# Mutating a nanobody against UPF0235 protein EPN42_14105

A glutamate on an exposed helix marked this site on the bacterial UPF0235 protein EPN42_14105, with an alanine one turn away and a strand and acidic loop alongside. The binder was a 117-residue nanobody. All structures and binding outcomes here came from computational prediction, and none was measured.

Target sequence: MCTSACSRTPPSAPESRSERLLRVHVRPGARAECVSVTDDGGLLVATRARAVDGRANEAVRRLVAQAAGVPLREVLLVHGERSRTKLLQIANLTPQEALANVERNSR

Starting nanobody: QVQLVESGGGLVQPGGSLRLSCAASRSVSNIDLMGWYRQAPGKERESVASHLRSGRTLYADSVKGRFTISRDNAKNTVYLQMNSLKPEDTAVYYCTTYARGQSGLSWGQGTQVTVSS

Predicted complex (target, then binder):
Amino acid sequence: MCTSACSRTPPSAPESRSERLLRVHVRPGARAECVSVTDDGGLLVATRARAVDGRANEAVRRLVAQAAGVPLREVLLVHGERSRTKLLQIANLTPQEALANVERNSR
Amino acid sequence: QVQLVESGGGLVQPGGSLRLSCAASRSVSNIDLMGWYRQAPGKERESVASHLRSGRTLYADSVKGRFTISRDNAKNTVYLQMNSLKPEDTAVYYCTTYARGQSGLSWGQGTQVTVSS
């Protein structure tokens, strides 16, 4: 259970207007891992991985894939490799579909 | 197959209001998302507002504070209240649904909204 780590949309980052890119804000070094939908139409991802390049990126991709119910290979990091605000593309889902899946899968 | 029937479009002056309605023909219990997209001439289709099964509502930044999405589950209907309309809101508005097991969004036929003096 990860309610407090996933509670609020962080301060905004540059926004993508592409209908194919999903905005993700990352909280590295969290005690518990979770994925939740934010009020502004993105995801908040809490991960135990520290903010070390590559490790946090892989953890984010894995957590998003699990939460959206898609294979890991379909989750691509498009922008923000070195940023806590990332843009992802899921090969076969729109952002809205992915958000709906995350909410369904979280009960 | 879910059929979507939109209504409420039309011509309105800047600053005016319109309310769009969209009725789904089948049970809403399997629908994870109902929402609205729009497409203006020469532009990409964009999400305007979405109502998730949880009750969460999502809005494009360009419409926040002006548009309100709501859902009546008993009538299988979603509404889009559009206030303080601007010429930039001129577009064909499409109702959409996303349901478990569905490949992609289902789309209505669209309703024209024109904001012009």

Numbering runs sequentially along each chain, without an antibody scheme, and all mutations were in the binder. The starting design, the first lead, met the target helix (Q96, E97, A100, N101, E103, R104) with all three CDRs, while CDR2 also reached target V37, D39 and G41.

## L52H and S54K

After L52H and S54K in CDR2, predicted affinity was far lower, with no reliable pose. Binder L52 had packed against target A100 and E103, and S54 had hydrogen-bonded to E103. A polar ring and a long lysine may have fitted this close contact poorly.

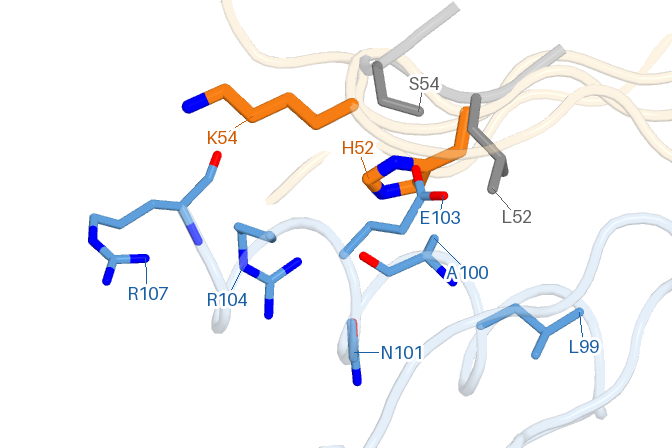
L52H and S54K overlaid on the lead's pose near target A100 and E103, with old side chains gray, new ones orange and target residues blue. Dashes in these pictures mark polar contacts in a single prediction; the text follows the consensus of the predictions, so the two can differ.

## L33V, Y98N and G104H

The L33V, Y98N and G104H mutations sharply reduced predicted affinity and left the pose uncertain. In CDR1, L33 had covered target Q96 and A100. In CDR3, Y98 had lain across target E97, A100 and N101, hydrogen-bonding to N101, while the G104 backbone bonded to E97. Shortening the first two probably uncovered the helix.

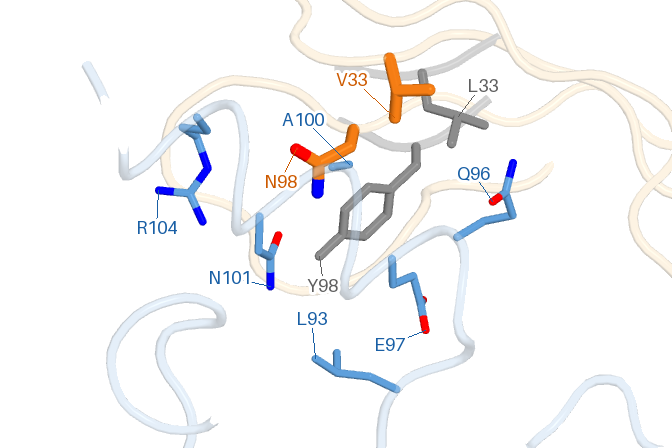
Y98N and L33V beside target Q96, E97, A100 and N101.

## S54P and T57S

Introduced into CDR2, S54P and T57S severely compromised modelled affinity, and no dependable complex emerged. Binder T57 had only grazed target D39. Proline was the likelier cause, since it removed the hydroxyl available to target E103 and restricted the backbone.

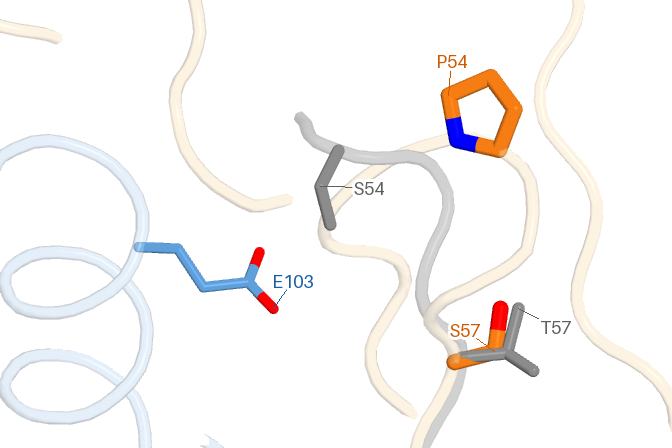
S54P and T57S overlaid on the lead's pose near target E103.

## L33V and Y98F

As a result of L33V and Y98F, predicted affinity decreased steeply, without a trustworthy pose. Phenylalanine kept the ring but lacked the hydroxyl that presumably bonded to target N101. Valine shortened the reach toward target Q96 and A100, so either loss could have mattered.

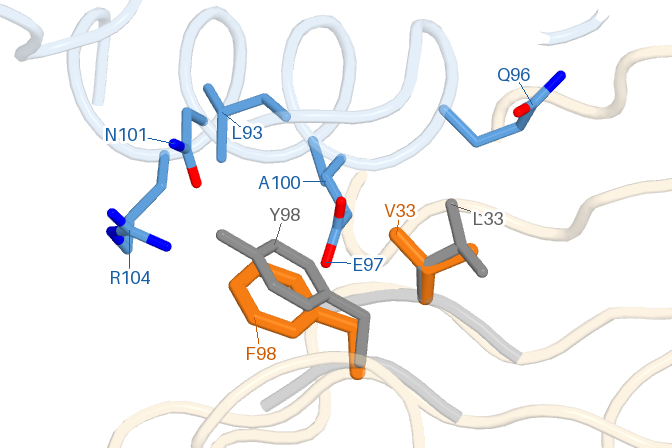
Y98F and L33V overlaid on the lead's pose near target Q96, A100 and N101.

## S54F and R56T

After S54F and R56T, computed affinity was lower. The pose shifted: binder F54 packed against target E103, R104 and R107, with backbone hydrogen bonds to E103 and R107, and binder R100 reached R104. T56 hydrogen-bonded to target E103 but lost arginine's salt bridges to D39 and E103 and its packing on V37. The new contacts apparently did not repay losing a positive charge between two acids.

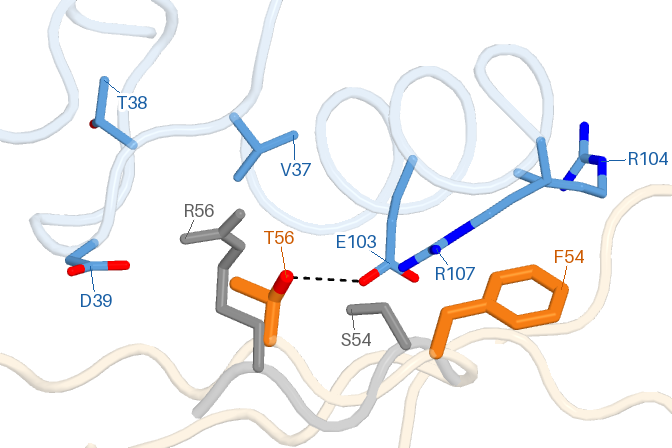
R56T and S54F among target V37, D39, E103, R104 and R107.

## D32S, L52Q and S54G

The D32S, L52Q and S54G mutations greatly reduced predicted affinity, and the binder could not be placed reliably. They removed the CDR1 salt bridge to target R104, the nonpolar side chain over A100 and the hydroxyl beside E103. Their separate costs were unknown.

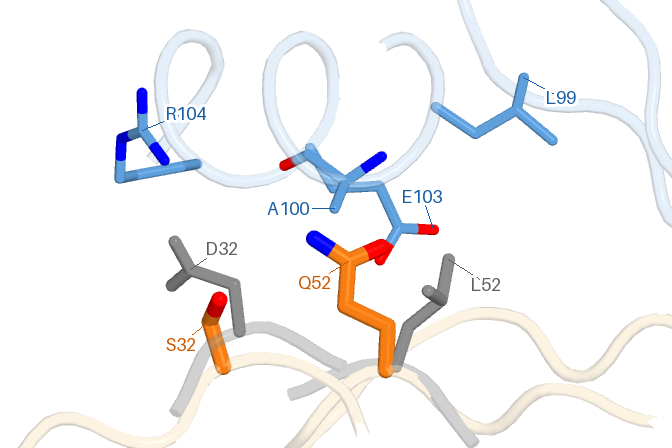
L52Q and D32S overlaid on the lead's pose near target A100, E103 and R104.

## S50T and G101A

Introduced together, S50T and G101A improved predicted affinity, and this variant became the current lead. In CDR2, S50 had only brushed target Q96, whereas T50 packed against it in a shifted pose, plausibly through its added methyl. Binder position 101 in CDR3 made no steady contact before or after, though alanine may have stiffened the loop.

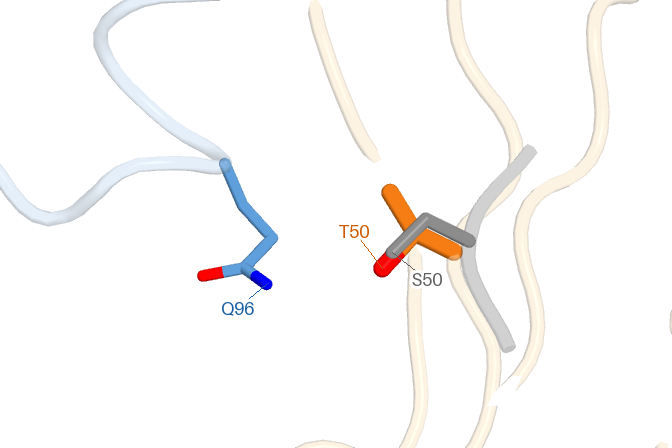
S50T beside target Q96.

## V28I and L58Y

As a result of V28I and L58Y, modelled affinity decreased. Binder position 28 stayed clear of the target. In CDR2, L58 had packed only on target G41, while Y58 covered D39, D40, G41 and L99 and hydrogen-bonded to the T38 backbone. Binder E44 also gained contacts with target P14, E15 and S16. These additions did not explain the decline.

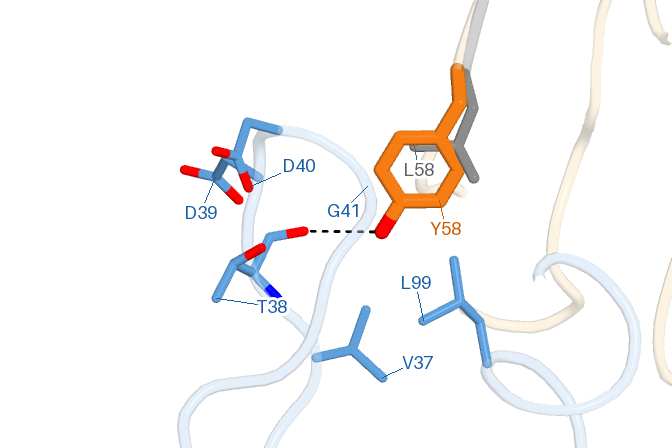
L58Y near target T38, D39, D40, G41 and L99, with the old binder laid onto the new pose.

## S54M and T57Y

After S54M and T57Y, predicted affinity was much lower and the pose unresolved. Methionine could not replace the serine hydroxyl at target E103, and tyrosine added bulk near target D39, possibly crowding CDR2.

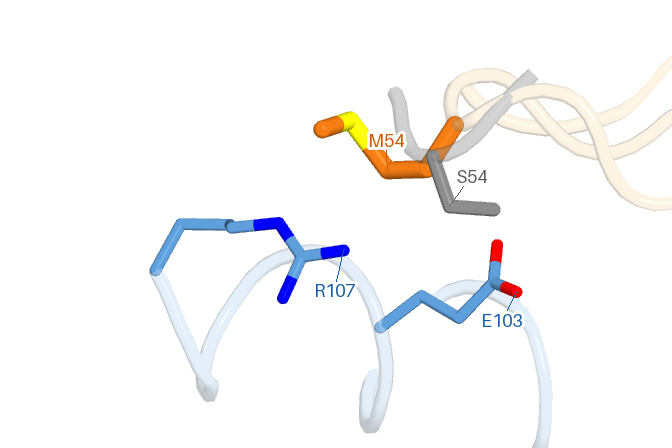
S54M near target E103 and R107.

## R56K and R100G

The R56K and R100G mutations enhanced predicted affinity, making this the current lead. Binder K56 packed on target V37, T38 and D39, giving up arginine's salt bridges to D39 and E103 and its hydrogen bond to the V37 backbone. Meanwhile, binder S54 gained a backbone hydrogen bond to target E103.

In CDR3, R100 had packed against target R104, which G100 only skimmed. Separating those positive charges may have helped, though neither mutation was tested alone.

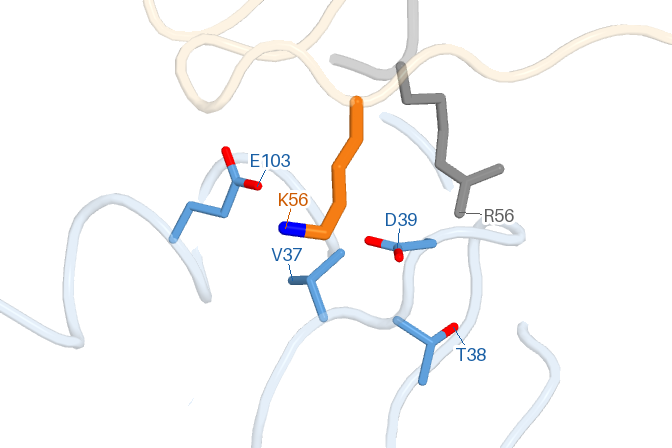
R56K beside target V37, T38, D39 and E103.

## L52Y and S54H

Introduced into the lead, L52Y and S54H badly compromised computed affinity, leaving no credible pose. Two rings replaced the compact pair that had packed on target A100 and hydrogen-bonded to E103, probably crowding the helix.

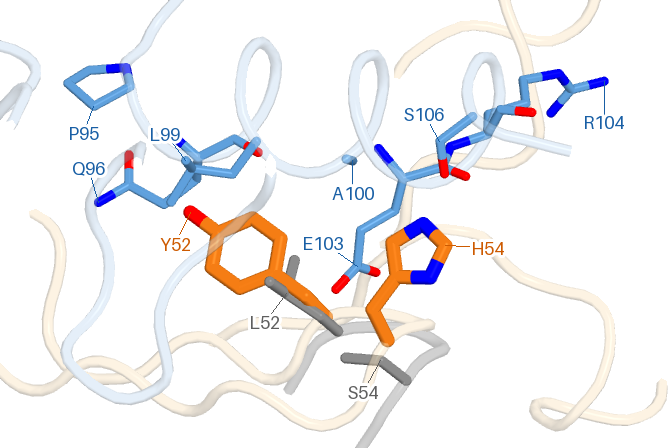
L52Y and S54H overlaid on the lead's pose near target L99, A100 and E103.

## L52Y and L58D

As a result of L52Y and L58D, predicted affinity fell sharply, with no settled binding mode. Tyrosine again added bulk over target A100. Aspartate replaced the leucine on target G41, where neighboring D39 and D40 could have repelled it.

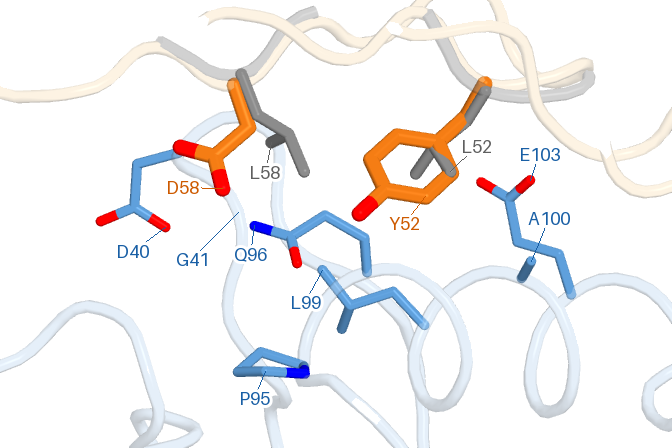
L52Y and L58D overlaid on the lead's pose near target D40, G41, A100 and E103.

## L58F and L105E

After L58F and L105E, modelled affinity was far lower and the placement unreliable. Phenylalanine enlarged the side chain over target G41. In CDR3, L105 had packed against target E97, so glutamate there plausibly set two negative charges against each other.

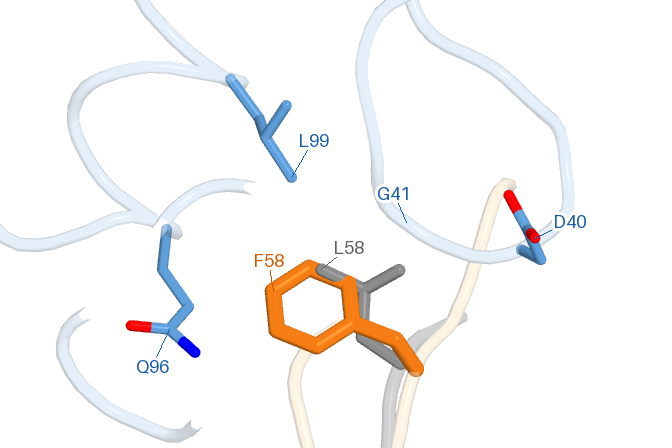
L58F overlaid on the lead's pose near target D40, G41 and L99.

## T50S and K56R

The T50S and K56R reversions reduced predicted affinity. Binder R56 regained its salt bridges to target D39 and E103 and its bond to the V37 backbone. However, S50 made only slight contact with target Q96, and binder S54 lost its backbone bond to E103. This supported keeping threonine and lysine as a pair, without separating their effects.

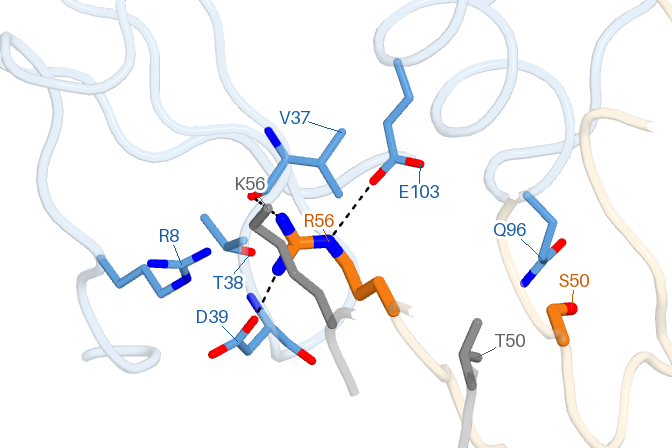
K56R and T50S near target V37, D39, Q96 and E103.

## L33M and S54A

Introduced together, L33M and S54A heavily compromised predicted affinity, and no convincing pose was found. Methionine put a more flexible chain over target Q96 and A100. Alanine kept position 54 small but removed its hydroxyl, suggesting that smallness alone might not suffice beside target E103.

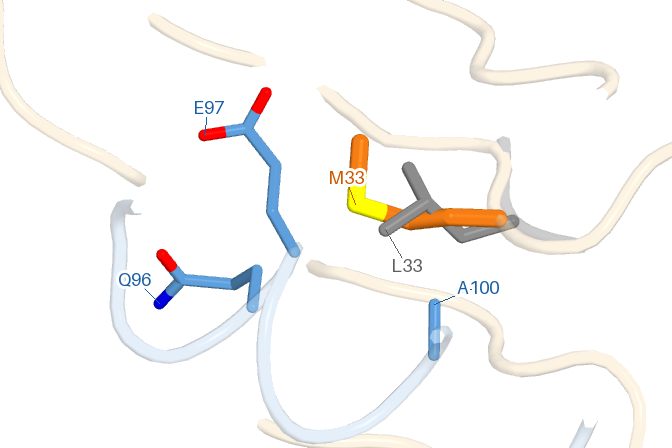
L33M overlaid on the lead's pose near target Q96, E97 and A100.

## T57N, L58F and L105S

As a result of T57N, L58F and L105S, predicted affinity increased, and this variant became the current lead. Binder F58 extended leucine's contact with target G41 to D39, D40 and L99. N57 lost the faint contact with target D39, and S105 only grazed E97. Binder K56 traded packing on target T38 and D39 for a salt bridge to E103, while S54 lost its backbone bond.

The ring's broader packing may have helped. Since L58F had fared badly alongside L105E, glutamate became the likelier cause of that loss, although position 57 also differed.

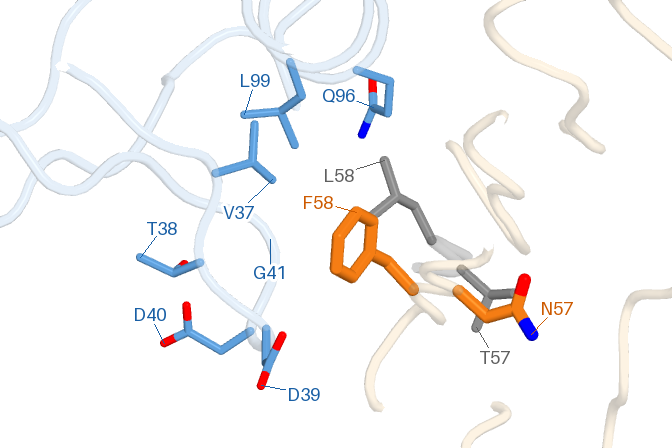
L58F and T57N near target D39, D40, G41 and L99.

## R53S, Y98W and S105E

After R53S, Y98W and S105E, computed affinity was much lower, without a reliable pose. Removing binder R53 should have eased repulsion from target R107. However, tryptophan may have disrupted tyrosine's fit on target A100 and N101, and glutamate again approached target E97.

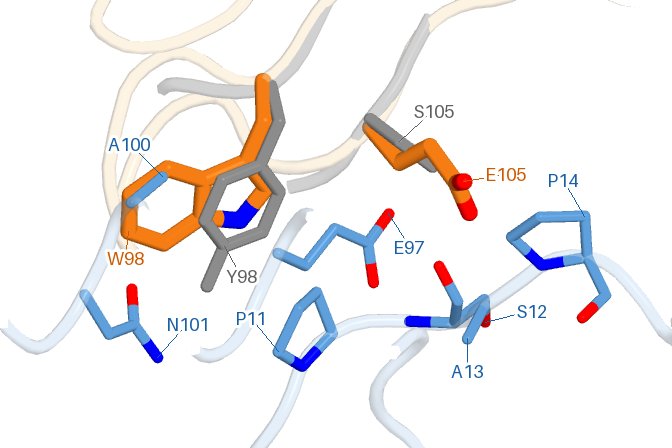
Y98W and S105E overlaid on the lead's pose near target E97, A100 and N101.

## The final design

The best design carried S50T, R56K, T57N, L58F, R100G, G101A and L105S. Its predicted affinity was far higher than the start's, and its interface was modelled with confidence.

Final nanobody: QVQLVESGGGLVQPGGSLRLSCAASRSVSNIDLMGWYRQAPGKERESVATHLRSGKNFYADSVKGRFTISRDNAKNTVYLQMNSLKPEDTAVYYCTTYAGAQSGSSWGQGTQVTVSS

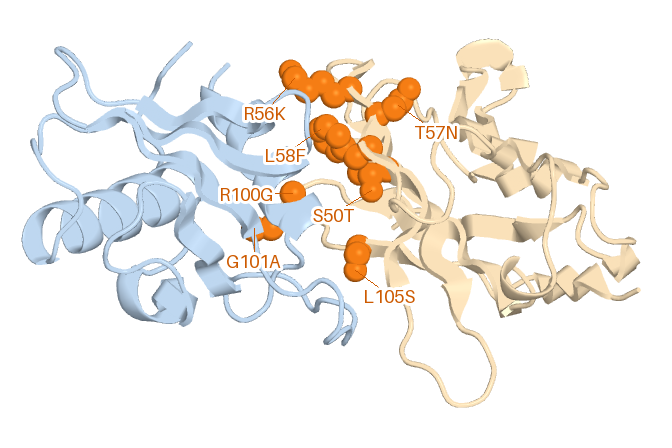
The final complex, with the target pale blue, the binder pale orange and mutated side chains as orange spheres.

## What the predictions favored

The predictions favored binder L33, L52 and Y98 around target A100: two leucines for nonpolar packing and a tyrosine that also hydrogen-bonded to N101. Target E103 suited a small hydroxyl at binder position 54 and a lysine at 56. Target Q96 took a hydrogen bond from framework Y37 and packing from T50, while target R104 paired with acidic binder D32. Phenylalanine at binder position 58 covered the target's D39–G41 stretch and L99, although the tyrosine variant showed that broader contact did not guarantee a gain.

Every variant that replaced binder L33, L52, S54 or Y98 lost predicted affinity, as did those placing an acid at 58 or 105, near the target's own acids. Because mutations always came in groups, these preferences remained inferences, but the predictions favored preserving the core on the helix and adjusting the residues around it.